The target is an Apibacter protein of the polyketide cyclase / dehydrase and lipid transport family, with the sequence: MNIKGEKILVNKSAEDIYTLASQPSEFKKFMPENIDKFDADEDGFVFALKGMPEIALKMKERIPFSKIILSSAKETLNFDLSLLIEKMTENSCEVQFTFDGKFNMFISAMVEKPLKNLIQSLTEGITKIS

The starting design is an 86-residue minibinder: SDGLTPEQQAKRLREEVSDLYSEGVLLIYLLKKLGRRVRRTNKSGDKEEMEKVKKIAKEAVDEVKEYIQMIKDVAERIKKFIRDNN

The two are predicted to dock like this:
Amino acid sequence: MNIKGEKILVNKSAEDIYTLASQPSEFKKFMPENIDKFDADEDGFVFALKGMPEIALKMKERIPFSKIILSSAKETLNFDLSLLIEKMTENSCEVQFTFDGKFNMFISAMVEKPLKNLIQSLTEGITKIS
Amino acid sequence: SDGLTPEQQAKRLREEVSDLYSEGVLLIYLLKKLGRRVRRTNKSGDKEEMEKVKKIAKEAVDEVKEYIQMIKDVAERIKKFIRDNN
Repeated sequence: MNIKGEKILVNKSAEDIYTLASQPSEFKKFMPENIDKFDADEDGFVFALKGMPEIALKMKERIPFSKIILSSAKETLNFDLSLLIEKMTENSCEVQFTFDGKFNMFISAMVEKPLKNLIQSLTEGITKIS
Repeated sequence: SDGLTPEQQAKRLREEVSDLYSEGVLLIYLLKKLGRRVRRTNKSGDKEEMEKVKKIAKEAVDEVKEYIQMIKDVAERIKKFIRDNN
């Protein structure tokens, strides 16, 4: 399962976006308003949307000013959530959220729509912090 | 046993039980969504969607069987912990 969010222009530098997204606690700023739970530490965060199970994420890779990769904190799930950052000007960048999951047909069929909605919500959220 | 202290063994078991709980919550959520999709498909009579739902349901059964095996594995580790610390 591969989901690519829209590339969107943000009126913040690539460095500012990277600094926010590289800190698990600051990731809440990108989250939709209907969040039931958000708990973060230095290594990752746990969140839940209303009516959905908790999702636990951990930082997998930080490429300065360019890319943040989070992965599942649970071994039984195999997925990555990535934020791609491309500098446009000194005060703007293009961002894109992507999701990559290795799921069977049952899991994929049940989570595809909720995950597409989450990716869209994250994309909308990151544009509103400026 | 494998060189772990009783405290380390207990911590490992708590983590395994936490994972089992999280997997169970996810599995129940997915099965409820599938149940709703089955009901909608039966009502609509869409034959192509029904064939997709049958394939999805077969894999859902496999997930349930794997979760049952996870329960059995944790139960065996609990038994071992009790034996090793008596």

The site comprises a helical stretch of the target bearing M105, F106, I107 and M110, together with loops around P53 and T76. The binder's first helix reaches across both regions, while its second lies against target N104, M105, F106 and A109. Every structure and binding outcome described here is computed, not measured. Replacements are always in the binder, and each mutant is compared with the parent, the best design up to that point.

The first mutant has Y to I at position 29, where the first helix rests on target M52 and P53. The predicted consequence is that binding worsens. I29 retains target P53 but loses M52, probably because it lacks the reach of the aromatic ring.

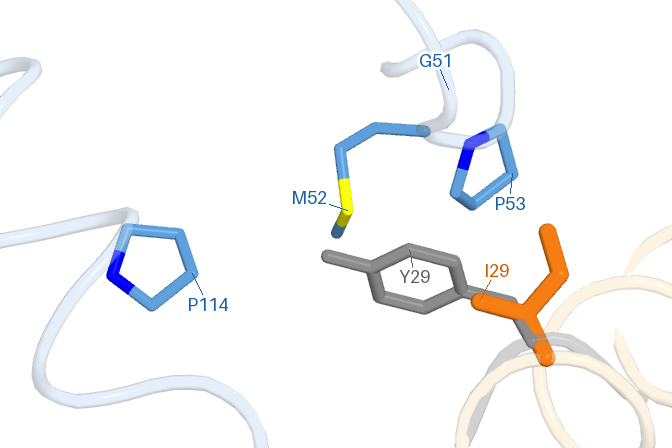
Y to I at position 29 is shown near target M52 and P53, with the old side chain gray, the new one orange and target residues blue. Throughout, dashed lines are the polar contacts of just the one model drawn; the text follows the consensus of the predictions, so the two can differ.

L to Y at position 30 is combined with A to L at position 60. Both original residues touch target F106, and L30 also meets target I107 and M110. When binding is modelled, the result is a large loss relative to the parent. No reliable pose emerges. Crowding around target F106 is plausible, but neither replacement can be blamed individually.

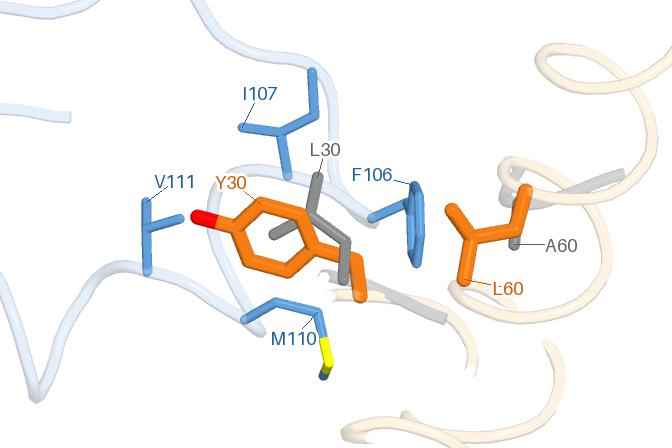
L to Y at position 30 and A to L at position 60 are laid onto the parent's pose beside target F106, I107, M110 and V111.

E to F at position 23 replaces a first-helix residue that lies against target T76 and hydrogen-bonds to it. Calculations indicate that the replacement favors complex formation, and this mutant becomes the parent. F23 spans target T76, L77 and I107, suggesting that covering this largely nonpolar patch is worth more than the hydrogen bond.

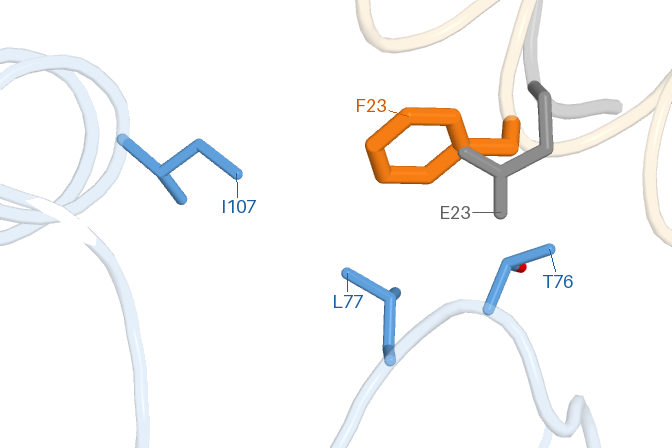
E to F at position 23 is shown with target T76, L77 and I107.

A to E at position 60 alters a second-helix contact with target F106. The mutant looks, in prediction, like a far worse binder than the parent. It cannot be placed on the target with confidence. A spot where a methyl group meets an aromatic ring probably has little room for a longer, charged side chain.

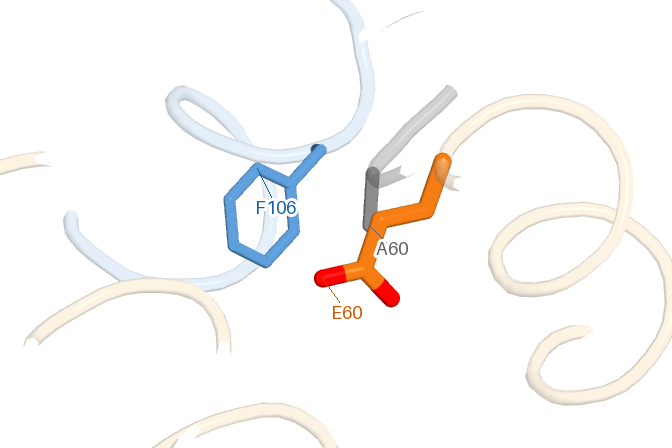
A to E at position 60 is laid onto the parent's pose beside target F106.

F to V at position 23 exchanges the ring lying across target T76, L77 and I107 for a short, branched group. This is predicted to be a major setback. V23 reaches only target T76, so the position appears to need size as well as hydrophobicity.

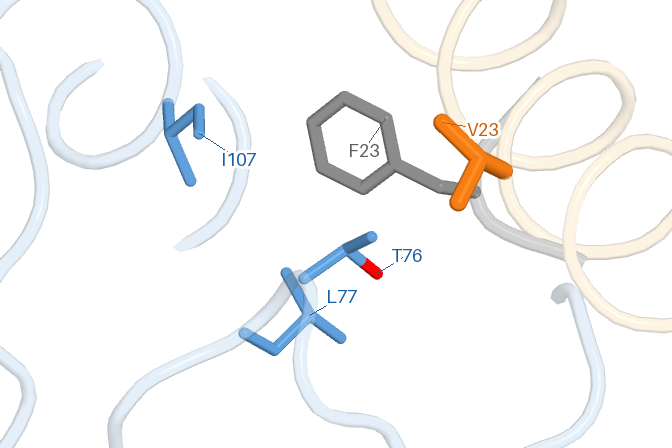
F to V at position 23 is shown with target T76, L77 and I107.

L to Y at position 30 is now paired with E to D at position 63. In the parent, L30 sits among target F106, I107, M110 and V111, while E63 touches target F106 and hydrogen-bonds to N104. Carrying both replacements, the binder is severely impaired in computed binding. It adopts a different pose, with Y30 against target M110 and P114 and hydrogen-bonded to the M110 backbone. D63 loses target N104 and only grazes F106. Either the bulkier ring or the shorter acid could be responsible.

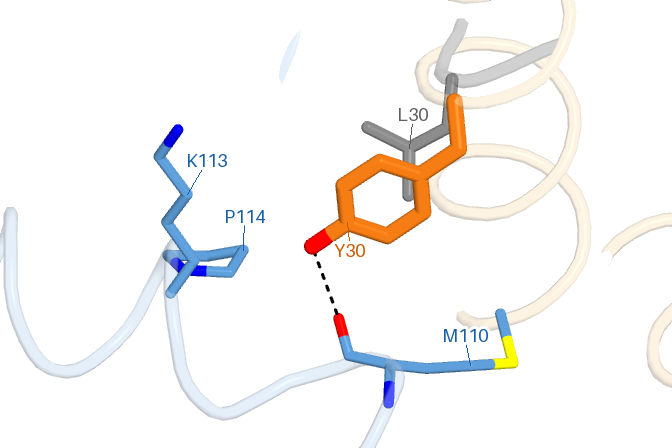
L to Y at position 30 is shown near target M110, K113 and P114, with the parent laid onto the new pose.

N to A at position 86 changes the binder's terminal residue, which has no lasting contact with the target. Predicted binding holds, and the parent is kept. A86 likewise stays clear of the interface, presumably why the exchange matters so little.

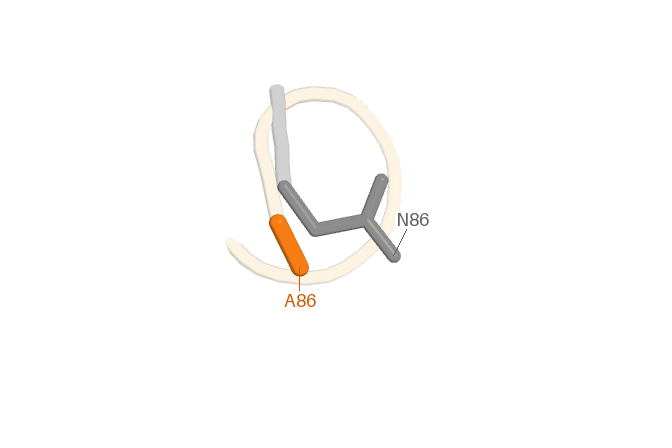
N to A at position 86 is shown, with no target residue near enough to draw.

D to Q at position 19 accompanies L to W at position 31. D19 forms a salt bridge with target K74 and a hydrogen bond to the backbone of the like-charged E75, while L31 leans on target F106. Modelling the complex gives a loss relative to the parent. Q19 preserves the hydrogen bond but not the salt bridge, W31 scarcely meets target F106, and binder L27 loses contact with that ring. The cost may lie in charge pairing, packing or both.

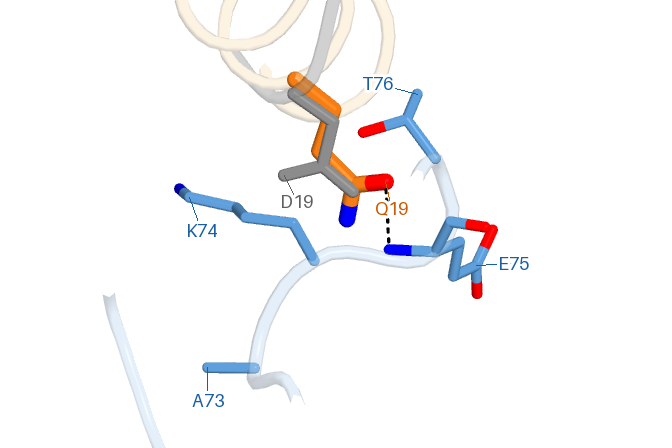
D to Q at position 19 is shown with target A73, K74, E75 and T76.

Y to E at position 29 puts an acid in place of the ring that covers target M52 and P53. By calculation, this disfavors complex formation. Like isoleucine, glutamate keeps only target P53, which supports the idea that a broad side chain is needed to engage both residues.

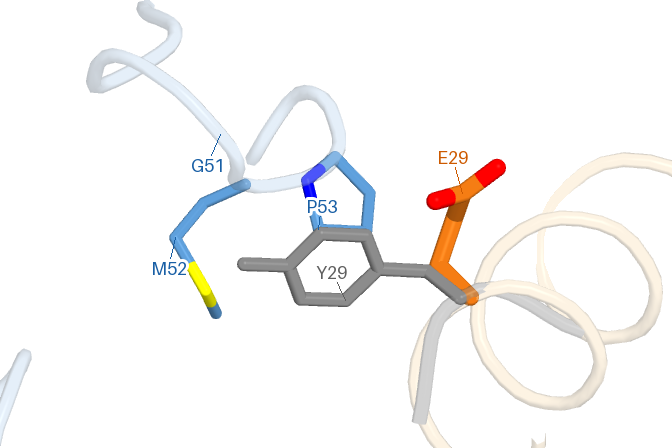
Y to E at position 29 is shown with target G51, M52 and P53.

K to E at position 55 comes with A to L at position 60, altering contacts with target M105 and F106, respectively. The modelled mutant looks like a much poorer binder than the parent, and no dependable pose is found. The two effects cannot be separated, although every mutant that enlarges A60 has fared badly, as expected of a tight fit.

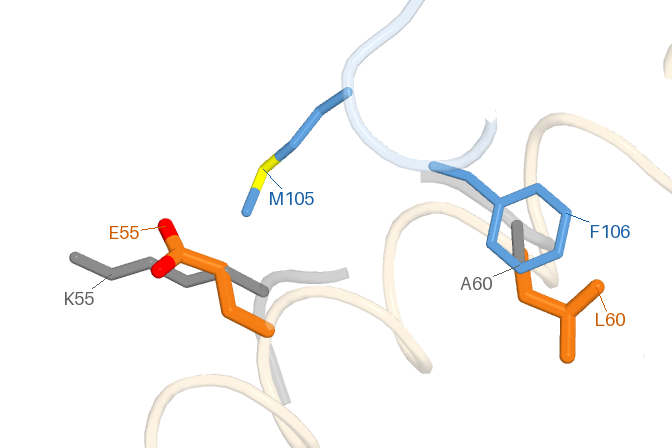
K to E at position 55 and A to L at position 60 are shown with target M105 and F106.

D to W at position 19 replaces the acid that engages target K74 and the E75 backbone. A large setback is predicted. W19 lies against target A56 and K74 without the salt bridge or hydrogen bond, and binder F23 parts from target I107. The bulky ring seems both to forfeit polar interactions and to disturb nearby packing.

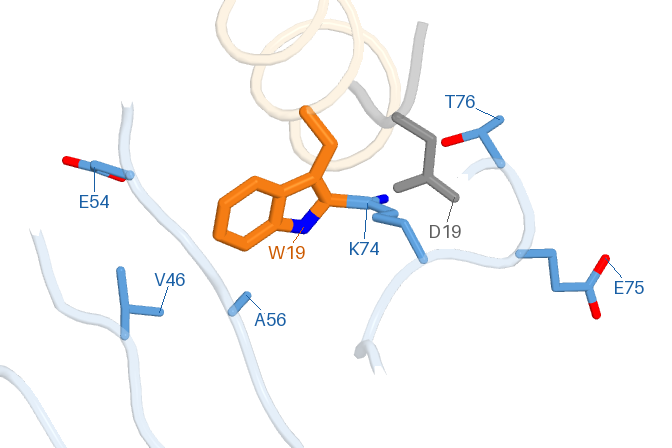
D to W at position 19 is shown with target A56, K74, E75 and T76.

R to M at position 37 concerns a first-helix residue that just brushes target A109 and M110. With this replacement, the binder is essentially unchanged in expected binding, and the parent stands. M37 settles against target M110, but this peripheral contact apparently adds little.

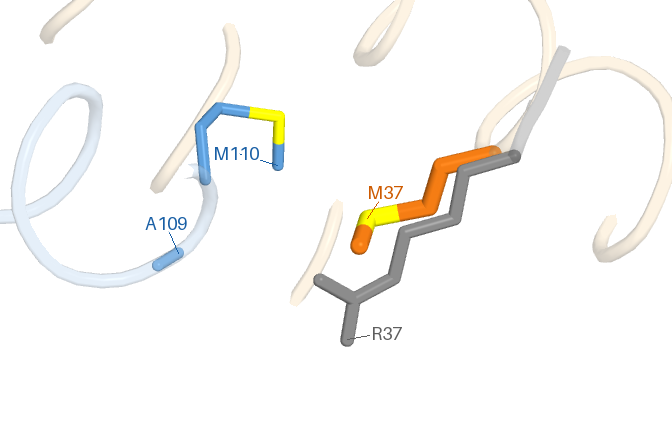
R to M at position 37 is shown with target A109 and M110.

E to K at position 15 is joined by E to Q at position 63. E15, in the first helix, has no consistent target partner, whereas E63 hydrogen-bonds to target N104 and touches F106. The computed consequence is that binding improves, and both replacements pass into the parent. K15 donates a hydrogen bond to the backbone of target A73, and Q63 keeps the contacts of the glutamate. The new bond or the reduced negative charge may help, but neither replacement is tested alone.

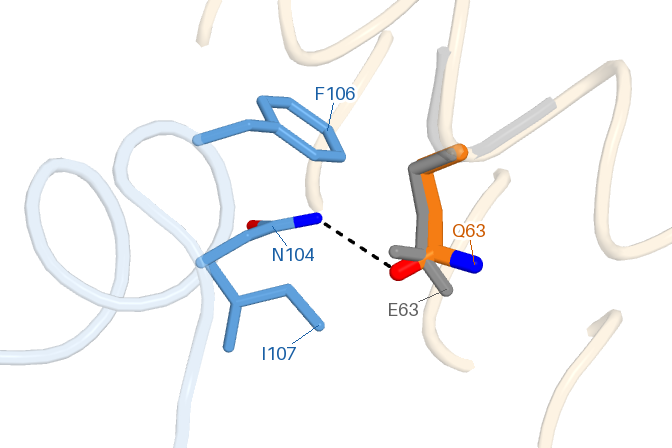
E to Q at position 63 is shown with target N104, F106 and I107.

N to I at position 42 falls late in the first helix, at a residue that does not engage the target. The modelled result is parity with the parent, which is retained. I42 also finds no partner, so its nonpolar surface probably goes unused.

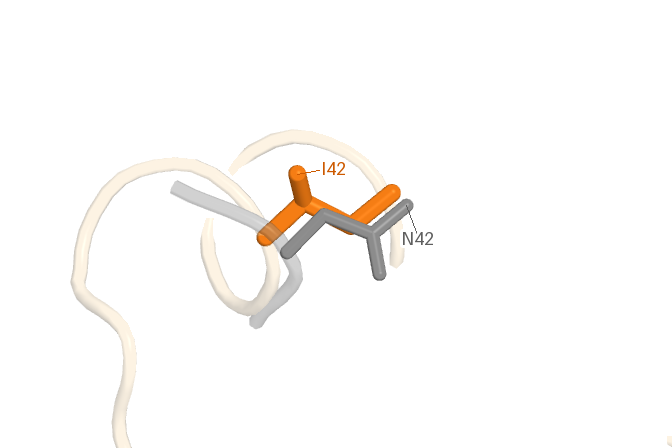
N to I at position 42 is shown, with no target residue within drawing range.

L to F at position 34 enlarges a first-helix side chain lying on target F106 and M110. Calculations find it neutral toward complex formation, and it is not adopted. F34 meets the same residues while contacts elsewhere come and go, suggesting that either hydrophobic group serves.

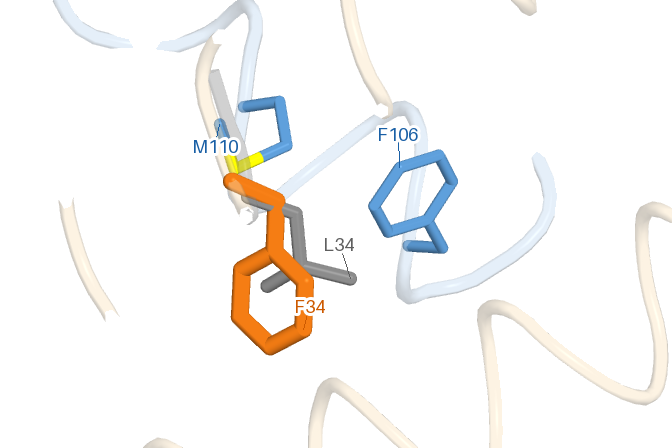
L to F at position 34 is shown with target F106 and M110.

E to A at position 59 shortens a second-helix residue that rests against target M105 and F106. The mutant looks like a better binder in prediction and becomes the parent. A59 keeps that packing, and its backbone hydrogen-bonds to target N104. Binder Q63 trades its hydrogen bond for packing against target N104 and I107, and the backbone of binder D19 bonds to target T76. A small, uncharged residue may let the helices seat more comfortably.

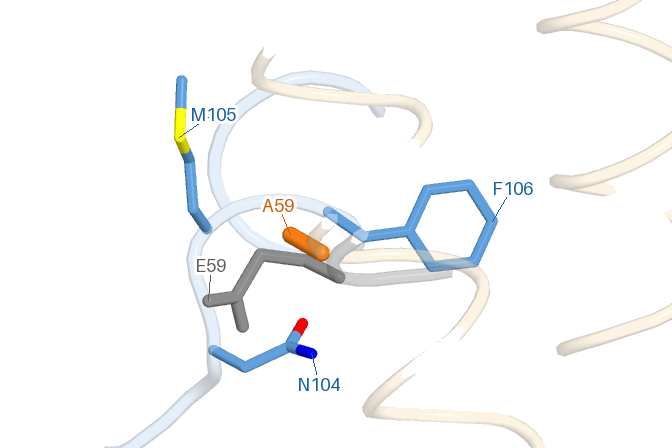
E to A at position 59 is shown with target N104, M105 and F106.

A to S at position 59 adds a hydroxyl to this same contact with target N104, M105 and F106. It is predicted to be a wash, so alanine stays. S59 preserves the packing and hydrogen-bonds to the backbone of target F106 in place of the bond to N104. Being small and neutral seems to matter more than the particular bond.

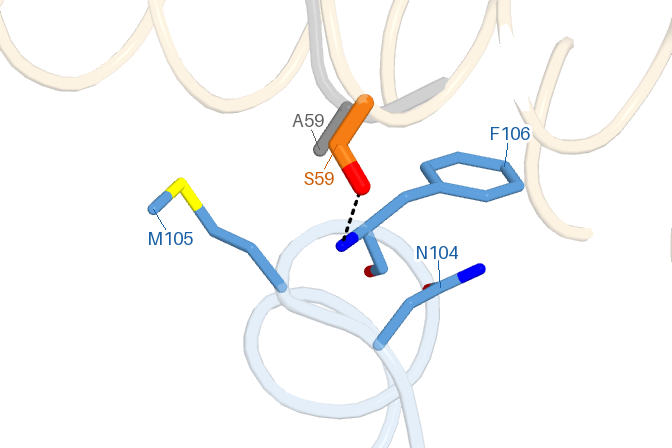
A to S at position 59 is shown with target N104, M105 and F106.

L to I at position 26 is made together with D to Q at position 62. L26, in the first helix, touches target L77, while D62, in the second, has no persistent target contact. Carrying the pair, the binder is about unchanged in predicted binding, and the parent remains. I26 meets target P53 instead and Q62 stays unengaged, so one nonpolar contact may simply substitute for another.

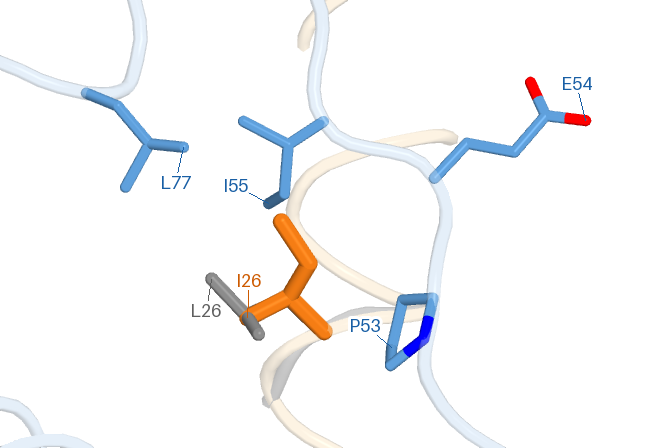
L to I at position 26 is shown with target P53 and L77.

K to L at position 55 removes the charge from a side chain lying along target M105. In the calculation, binding holds, and the replacement is not carried forward. L55 makes the same contact, which probably depends on the hydrocarbon both side chains offer.

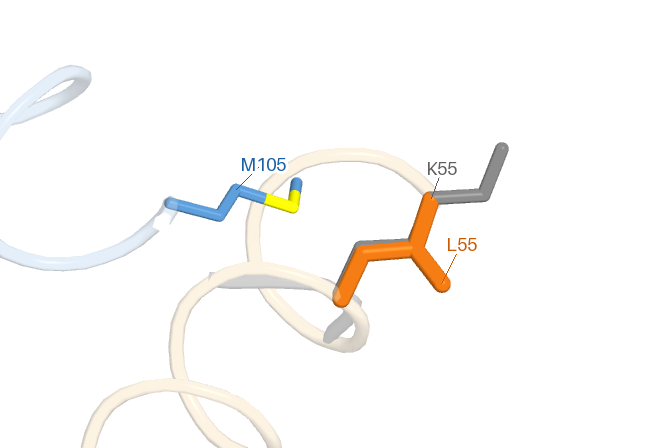
K to L at position 55 is shown with target M105.

The best design overall carries E to K at position 15, E to F at position 23, E to A at position 59 and E to Q at position 63. It has a confidently modelled interface and is predicted to bind far better than the starting design.

Its sequence is: SDGLTPEQQAKRLRKEVSDLYSFGVLLIYLLKKLGRRVRRTNKSGDKEEMEKVKKIAKAAVDQVKEYIQMIKDVAERIKKFIRDNN

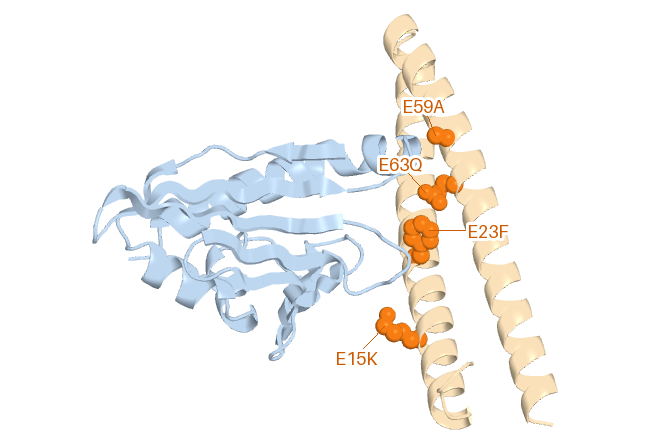
The whole final complex is shown with the target pale blue, the binder pale orange and the side chains that differ from the start as orange spheres.

The predictions favor a binder that surrounds target F106, I107 and M110 with closely fitted nonpolar groups, supplied here by L27, L30, L31, L34, I56 and A60. They prefer a large aromatic residue at binder position 23 to span target T76, L77 and I107, and tyrosine at 29 to cover target M52 and P53. On the second helix they favor small, neutral residues: alanine or serine at 59 and alanine at 60. Among polar contacts, they support aspartate at 19 opposite target K74, and lysine at 15 with glutamine at 63 as a pair.

They disfavor valine at 23, isoleucine or glutamate at 29, tryptophan at 19 and glutamate at 60. Leucine at 60 and tyrosine at 30 also look best avoided, though both appear only in double mutants. Positions 34, 37 and 55 tolerate the nonpolar alternatives tried without predicted gain, and the replacements at 42 and 86, outside the interface, make no appreciable difference.